The target is a helix-turn-helix DNA-binding protein from Caudoviricetes: MKPSAVLTPEGLDSLITTQEAAALCGVSAATIRTWANRGYVDTQGVGRRLEPKGRDRQGRNLYLLLDVAKAENATRMRRARRV

The starting binder is an antibody Fv: VH: QVQLPESGPRLVKPSETLSLTCSVSGEPIDDRFYLWTWIRQHPGKGLEWIGNIDYNGVTDYSPSLKTRLTISIDTSKNQFYLRLNSATAADTAVYYCARVDDYVDPYGNPSPVLDVWGQGTTVTVSS VL: DIVMTQSPLSLPVTPGEPASISCRSSQSLLDTLGNNHLDWYLQKPGQSPQLLIYLASKRYSGVPDRFSGSGSGTYFTLKISRVEAEDVGVYYCMQTKEDHPTFGQGTKVEIK

Predicted starting complex, target first:
Amino acid sequence: MKPSAVLTPEGLDSLITTQEAAALCGVSAATIRTWANRGYVDTQGVGRRLEPKGRDRQGRNLYLLLDVAKAENATRMRRARRV
Amino acid sequence: QVQLPESGPRLVKPSETLSLTCSVSGEPIDDRFYLWTWIRQHPGKGLEWIGNIDYNGVTDYSPSLKTRLTISIDTSKNQFYLRLNSATAADTAVYYCARVDDYVDPYGNPSPVLDVWGQGTTVTVSS
Amino acid sequence: DIVMTQSPLSLPVTPGEPASISCRSSQSLLDTLGNNHLDWYLQKPGQSPQLLIYLASKRYSGVPDRFSGSGSGTYFTLKISRVEAEDVGVYYCMQTKEDHPTFGQGTKVEIK
């Protein structure tokens, strides 16, 4: 499945669903929900949450692609260093 | 101690609506760390995920049931609900409500898990 | 949807012997963080399912160490090193890689 972000002109300002974020990051949809609900630690050691920026017609949360990319990058690096 | 008893009519006639209630006790249902989930188990068969709902009312549904399915939540009653329209014999099953916890293990790995299940209620769709 | 296929569907065992159950997924469950989104549940007779293993290989709190999970990508195994009478029931694998989790058909473990 292609992320809907590929279908918008806004690039990193695109709004994407949980499923699209999971596909883009190569992680599970459950991981995306955990970043939103429990949070993650950013590259500077600060606790962050993936905040939704809207909802689609079906009521699904939409996330800013840039925010998703930041969460993926932070969790990939932190996980590798700690393990 | 969190419990998730299911309730509702145990016999449903074909073409009628199957309606169930999950009454959450021991914890408030309006917690951002949880998803509230319906799962069913067909006679002599395995488990099938139906759908879930969060405290804000955001739903996600099984594609095979989506056109007939409504899951709703009432945080003031600490309950969430299953409504499945146009019941057929194929909907005969044991129905469970369950909680998804956005679990993070001791090593920091996110792993949402079905940590609490109701006892299950048998619904029969029959003339 | 990701199809989960378990083998065997029935597994008679003698107490004290090892047991092994496999689960195959139609798509990879491995994410870019290195996690495999595969869980194992046990449903004992007359009970609701209970979690045993998450992320393919990690034991959930309170689960005895005779249970172990392994595998990656599309093929996973649950092992019981020494089966006890309390371990009878139906074992399910479940994927959480997508929003729409799916279960294997179940493996019934019973004493011969």
């Amino acid at each position: 499945m292609k992320p809907s972000a590929v279908l918008t002109p806004e690039g990193l300002d695109s709004l994407i669903t949980t499923q699209e974020a999971a596909a883009l990051c190569g992680v599970s949809a459950a991981t995306i929900r955990t970043w939103a609900n429990r949070g993650y630690v950013d590259t500077q050691g600060v606790g962050r949450r993936l905040e939704p920026k809207g909802r689609d017609r079906q009521g699904r949360n939409l996330y800013l692609l840039l925010d998703v990319a930041k969460a993926e990058n932070a969790t990939r690096m932190r996980r590798a260093r700690r393990v | 101690q969190v419990q998730l008893p299911e309730s509702g009519p145990r016999l449903v006639k074909p073409s009628e609506t199957l309606s169930l209630t999950c009454s959450v006790s021991g914890e408030p249902i309006d917690d951002r760390f949880y998803l509230w989930t319906w799962i069913r188990q067909h006679p002599g068969k395995g488990l099938e995920w139906i759908g879930n709902i969060d405290y804000n009312g955001v739903t996600d549904y099984s594609p095979s049931l989506k056109t007939r399915l409504t899951i709703s939540i009432d945080t003031s009653k600490n309950q969430f609900y299953l409504r499945l329209n146009s019941a057929t014999a194929a909907d005969t099953a044991v129905y469970y409500c369950a909680r998804v916890d956005d679990y993070v293990d001791p090593y920091g790995n996110p792993s949402p898990v079905l940590d609490v299940w109701g006892q299950g209620t048998t619904v029969t769709v029959s003339s | 949807d990701i199809v989960m296929t378990q083998s065997p569907l029935s597994l008679p065992v003698t107490p004290g012997e090892p047991a092994s159950i496999s689960c195959r997924s139609s798509q990879s469950l491995l994410d870019t963080l290195g996690n495999n989104h595969l869980d194992w549940y046990l449903q004992k007779p007359g009970q609701s399912p209970q979690l045993l293993i998450y992320l393919a290989s990690k034991r959930y709190s309170g689960v005895p160490d005779r249970f172990s999970g392994s595998g990656s990508g599309t093929y996973f195994t649950l092992k019981i090193s020494r089966v006890e009478a309390e371990d009878v029931g139906v074992y399910y694998c479940m994927q959480t890689k997508e929003d729409h989790p799916t279960f294997g058909q179940g493996t019934k473990v019973e004493i011969k």

H: and L: mark the binder's heavy and light chains, each numbered sequentially, and residues without a prefix belong to the target. All structures and binding changes here are a model's predictions rather than observations.

The site runs from C25 to R38, with further contacts around R60 and R79. It combines small residues, such as G26, A30 and T31, with several arginines. CDR-H3 lies against A30, T31, T34 and R38, while CDR-H1 meets R33, N37 and R38. CDR-H2 covers G59 and R60, and CDR-L1 reaches both the G26 loop and R79. Each design is compared with the baseline, the best binder so far.

The first design combines H:Y103->L, H:N109->D and L:T96->V. Think of this set as a predicted upgrade to binding. In CDR-H3, H:N109 hydrogen-bonds to R79, and the similarly shaped but negative aspartate turns that into a salt bridge. H:L103 rests against R38, whereas the tyrosine has no stable partner. In CDR-L3, L:V96 gives up the threonine's faint contact with S28. Elsewhere, H:D102 and H:V104 let go of R38. Charge pairing and new packing plausibly outweigh the losses, though no edit is tested alone. All three enter the baseline.

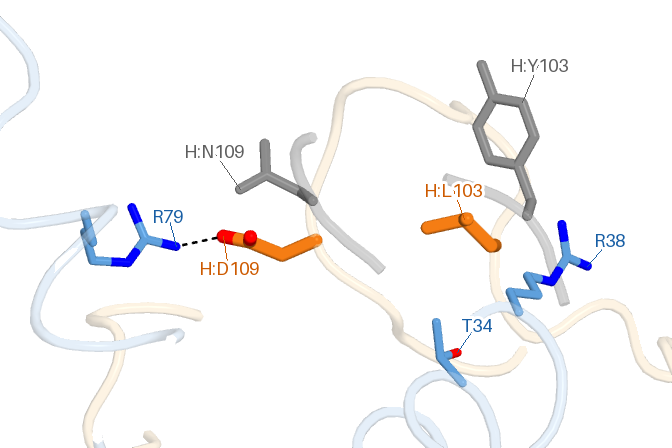
H:N109->D and H:Y103->L near T34, R38 and R79, with old side chains gray, new ones orange and target residues blue. Throughout, dashed lines are the polar contacts of just the one model drawn; the text follows the consensus of the predictions, so the two can differ.

Next comes H:P28->S in CDR-H1, probably a neutral change according to the model. Neither the rigid proline nor the more flexible serine makes lasting contact with the target, so there seems little to gain or lose. The baseline keeps proline.

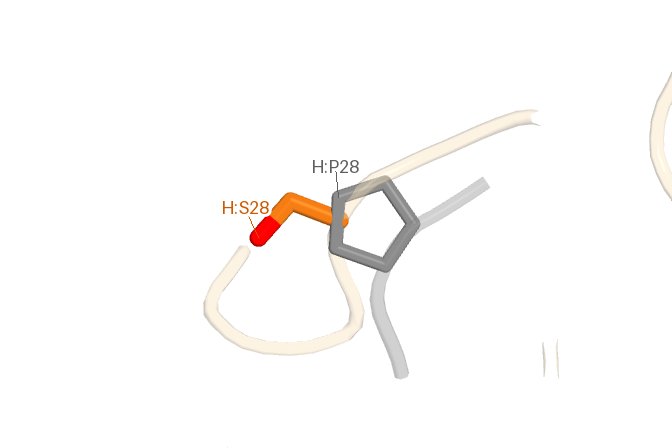
H:P28->S, with no target residue close enough to draw.

If H:V104->M is applied to CDR-H3, binding is expected to fall sharply. The valine has no persistent contact in this baseline, and the methionine variant cannot be placed reliably on the target, so contacts do not explain the drop. Perhaps the short, branched valine helps shape the loop. It stays.

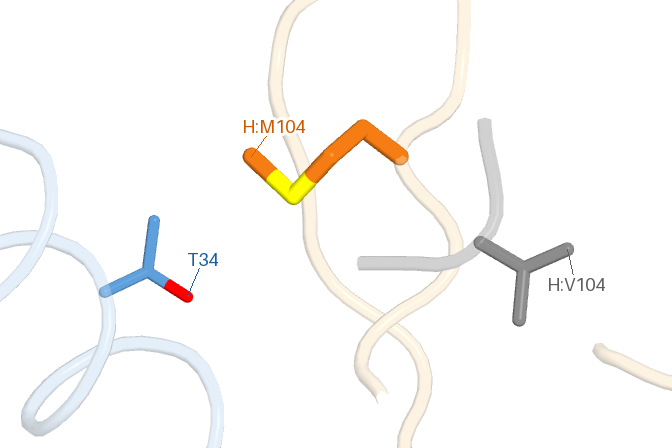
H:V104->M near T34, overlaid on the baseline's pose.

After H:N56->R, H:D60->G and H:P110->Y, predicted binding is greatly reduced. In CDR-H2, H:N56 only grazes R55 and H:D60 only grazes Q19, while H:P110 in CDR-H3 nestles against A30, T31 and T34. The model finds no dependable arrangement for the variant. Tyrosine may not suit the proline's place, and the other edits make the binder more positive near an arginine-rich surface. These causes cannot be separated, and none of the edits is kept.

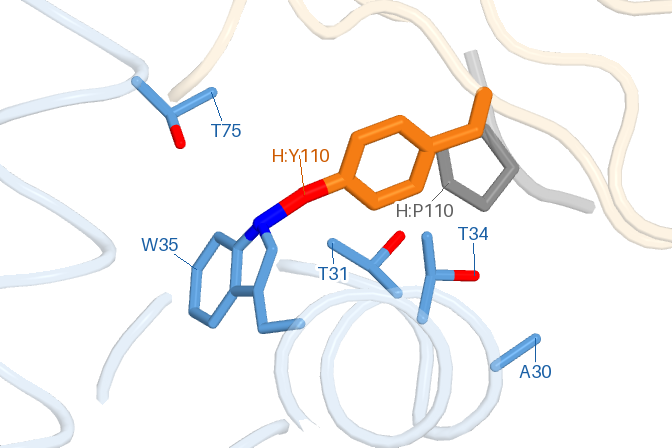
H:P110->Y with A30, T31, T34, W35 and T75.

So here is the H:P112->A variant: it is predicted to bind better. This CDR-H3 proline sits against A30, whereas alanine just brushes A30 and R33. Other contacts shift: H:N56 settles against R55 and H:D105 gains a backbone hydrogen bond to R38, while H:D101 loses its salt bridge to R38. Since alanine itself touches so little, the benefit may come from letting the loop reseat. H:A112 joins the baseline.

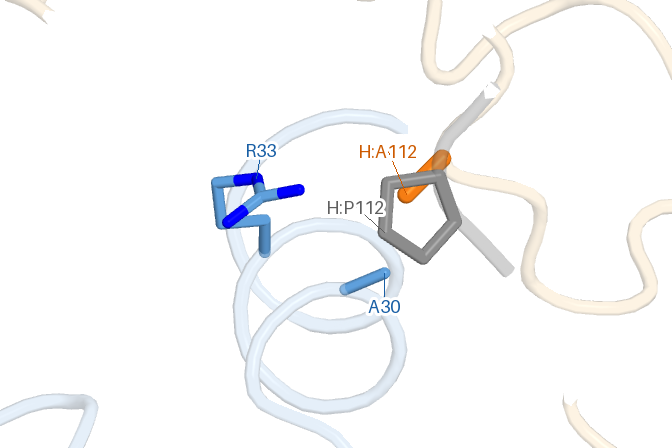
H:P112->A beside A30 and R33.

Think of L:D31->L, in CDR-L1, as a downgrade to modelled binding. Aspartate lies against V27, and leucine spreads across G26, V27 and S28. However, H:L103 and H:D105 lose their hold on R38, and L:L33 leaves W35. Those losses may outweigh the gains, a reminder that more local contact need not improve the whole interface. The aspartate remains.

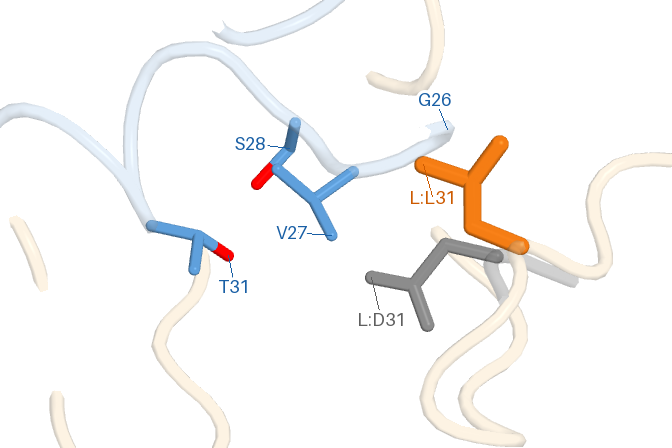
L:D31->L with G26, V27, S28 and T31.

Now take H:L35->F, H:G108->P and H:D109->L: by prediction, a far worse binder. In the baseline, H:L35 of CDR-H1 leans on R33, H:G108 skims T34 and R38, and H:D109 forms salt bridges with R79 and R82. The variant's position on the target is uncertain. Leucine cannot replace those charge pairs, proline restricts a flexible stretch of CDR-H3, and phenylalanine adds bulk. Any of these could contribute, and the baseline stands.

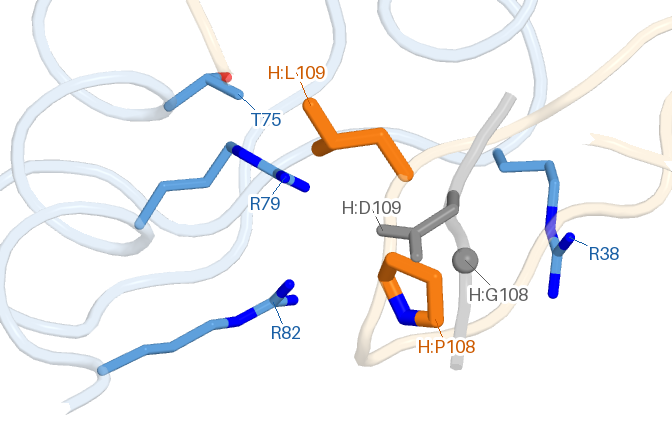
H:D109->L and H:G108->P near R38, T75, R79 and R82, overlaid on the baseline's pose.

If H:D102->R is applied to CDR-H3, computed binding drops steeply. The aspartate forms a salt bridge with R33, and with arginine no convincing complex emerges. The likely reason is that an attraction gives way to repulsion between positive side chains. The edit is discarded.

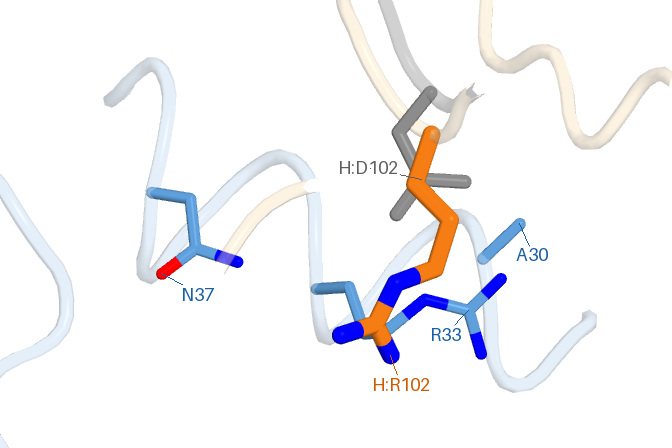
H:D102->R near A30, R33 and N37, overlaid on the baseline's pose.

Binding after H:F33->Y is predicted to be reduced. This CDR-H1 phenylalanine contacts both N37 and R38, but tyrosine keeps only N37. The added hydroxyl may need room or a polar partner, shifting the ring away from R38. Phenylalanine stays.

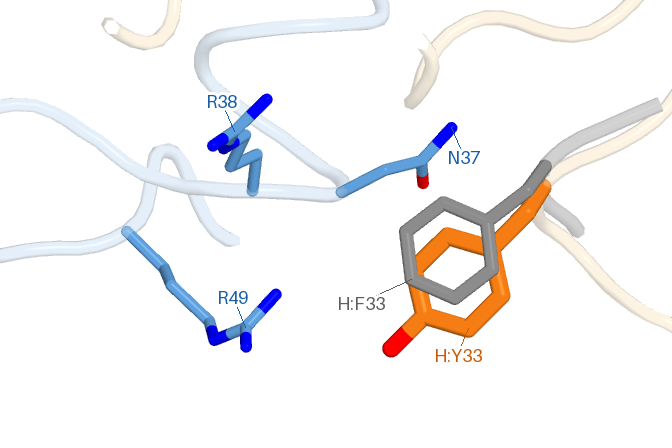
H:F33->Y with N37, R38 and R49.

Here is how the H:D102->E variant fares: it binds better in the model. Glutamate preserves the salt bridge to R33 and also packs against A30 and R33. Its extra methylene appears to add reach and contact surface. Together with the arginine result, this suggests that length helps here provided the charge stays negative. H:E102 enters the baseline.

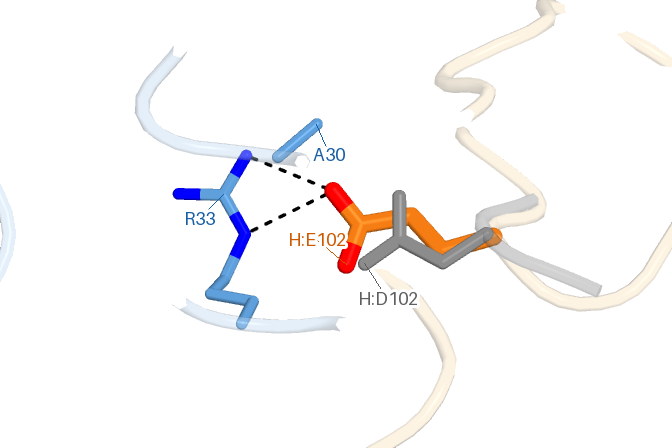
H:D102->E beside A30 and R33.

Think of H:P110->R as a large predicted downgrade. The proline now rests on T31, and the arginine variant has no well-defined placement. Proline offers a compact surface and constrains the backbone, and losing either could explain this result and contribute to the earlier one with tyrosine. Positive charge may add a further penalty. The baseline is unchanged.

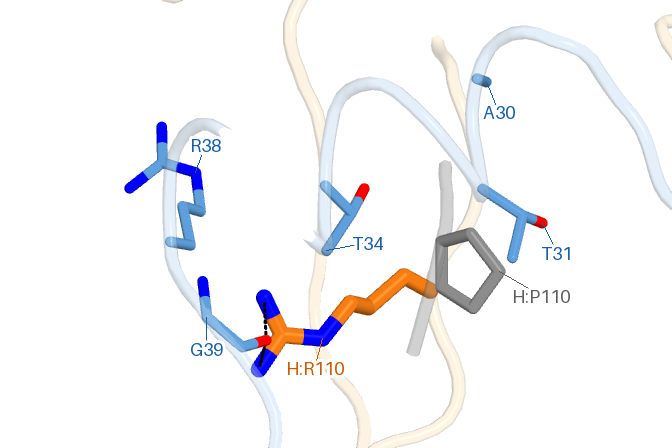
H:P110->R with A30, T31, T34, R38 and G39.

Consider H:R32->K, H:V58->I and H:P110->A together: a much worse binder, the model suggests. In CDR-H1, lysine retains the backbone hydrogen bond to N37 but loses arginine's packing there. In CDR-H2, isoleucine covers G59 and R60 just as valine does. H:A110 touches T34 instead of T31. H:E102 gains polar contacts with T34 and R38, but packing is lost at H:N56, H:E102 and H:L103. Removing the proline is again a suspect, although it is not isolated here. Nothing is carried forward.

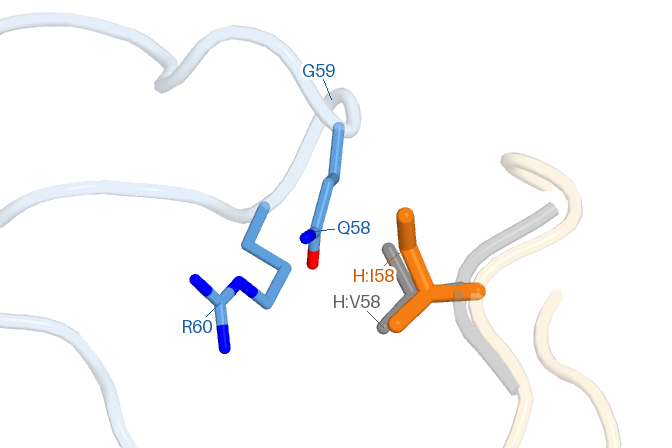
H:V58->I with Q58, G59 and R60.

If H:D109->W, H:S111->I and L:D99->N are applied, binding is expected to go far down. In the baseline, H:D109 pairs with R82, H:S111 lightly touches A30, and L:D99 in CDR-L3 hydrogen-bonds to Q19. The variant yields no trustworthy complex to inspect. Losing acidic groups and crowding CDR-H3 are both plausible causes, and all three edits are dropped.

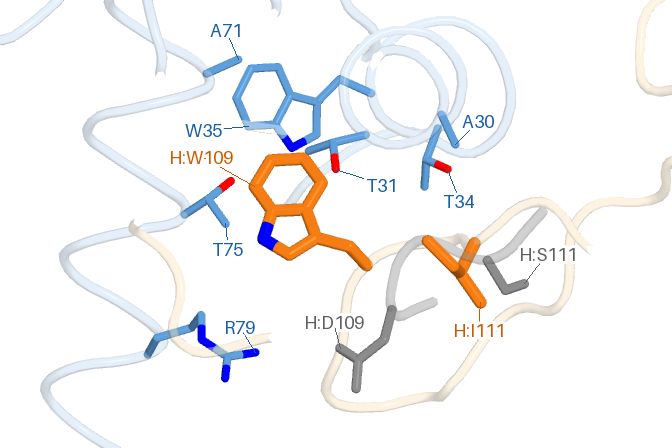
H:D109->W and H:S111->I near A30, T31, T34, W35, T75 and R79, overlaid on the baseline's pose.

Predicted binding after H:R32->L is essentially unchanged. Leucine keeps both the packing and the backbone hydrogen bond to N37 while removing a positive charge near R49. H:P106 and H:G108 gain backbone hydrogen bonds to R38, and L:L33 loses W35. The contacts do not make clear why this brings no net benefit. The baseline retains arginine.

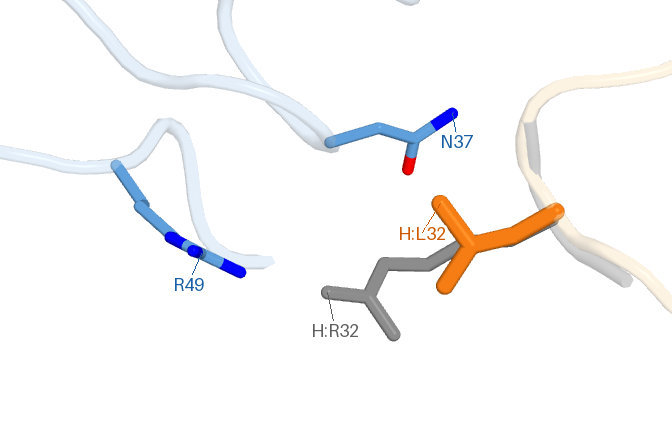
H:R32->L beside N37 and R49.

So here is the variant with H:F33->Q, H:S111->L and L:K97->H: it is predicted to bind far worse. The edits remove the ring lying against N37 and R38, enlarge a serine close to A30, and replace a CDR-L3 lysine that hardly reaches S28. The new contacts cannot be assigned with confidence. Losing the ring may matter, as may added bulk at H:S111, but neither is tested alone. The baseline holds.

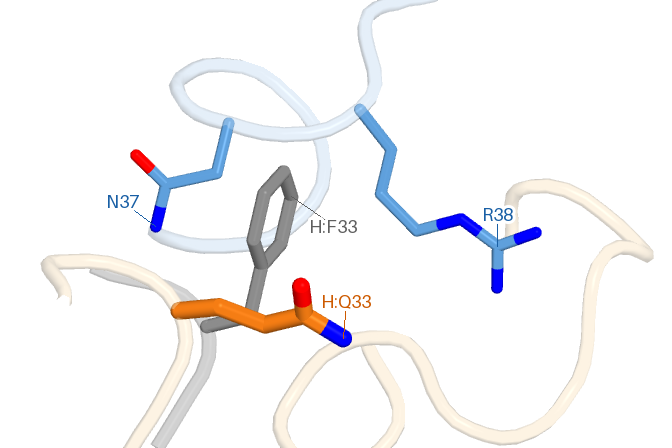
H:F33->Q near N37 and R38, overlaid on the baseline's pose.

The best design overall carries H:D102->E, H:Y103->L, H:N109->D, H:P112->A and L:T96->V, and is predicted to bind far better than the start: VH: QVQLPESGPRLVKPSETLSLTCSVSGEPIDDRFYLWTWIRQHPGKGLEWIGNIDYNGVTDYSPSLKTRLTISIDTSKNQFYLRLNSATAADTAVYYCARVDELVDPYGDPSAVLDVWGQGTTVTVSS VL: DIVMTQSPLSLPVTPGEPASISCRSSQSLLDTLGNNHLDWYLQKPGQSPQLLIYLASKRYSGVPDRFSGSGSGTYFTLKISRVEAEDVGVYYCMQVKEDHPTFGQGTKVEIK

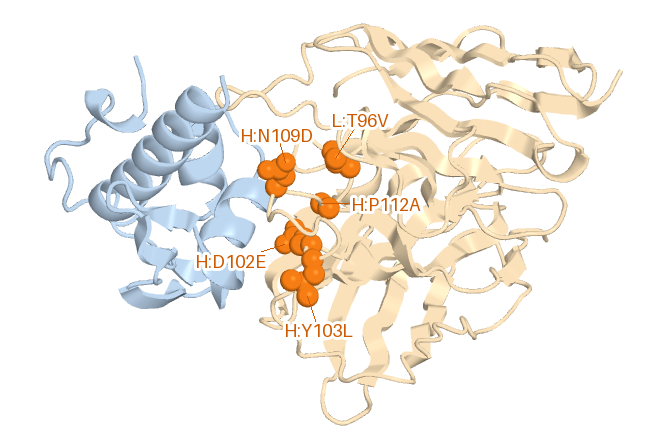
The final complex, with the target pale blue, the binder pale orange and side chains that differ from the start as orange spheres.

Against this target, the predictions favor acidic CDR-H3 side chains facing the arginines: H:E102 at R33 and, on evidence from combined edits, H:D109 near R79 and R82. They favor nonpolar packing from H:F33 on N37 and R38, from H:P110 on T31, and possibly from H:L103 on R38. Compact H:V104 and H:A112 are preferred despite little direct contact. The rest of the interface relies on CDR-L1, where L:T32 and L:N35 supply hydrogen bonds and L:L33 packs against V27, W35, T75 and R76, with support from H:N56, H:V58 and L:D99.

The predictions argue against arginine in place of H:E102, methionine for H:V104, tyrosine for H:F33, leucine for L:D31, and every tested replacement of H:P110. Less certainly, they also disfavor bulky hydrophobic residues at H:D109 and H:S111. The favored binder meets this target's arginines with negative charge and its small residues with close-fitting side chains.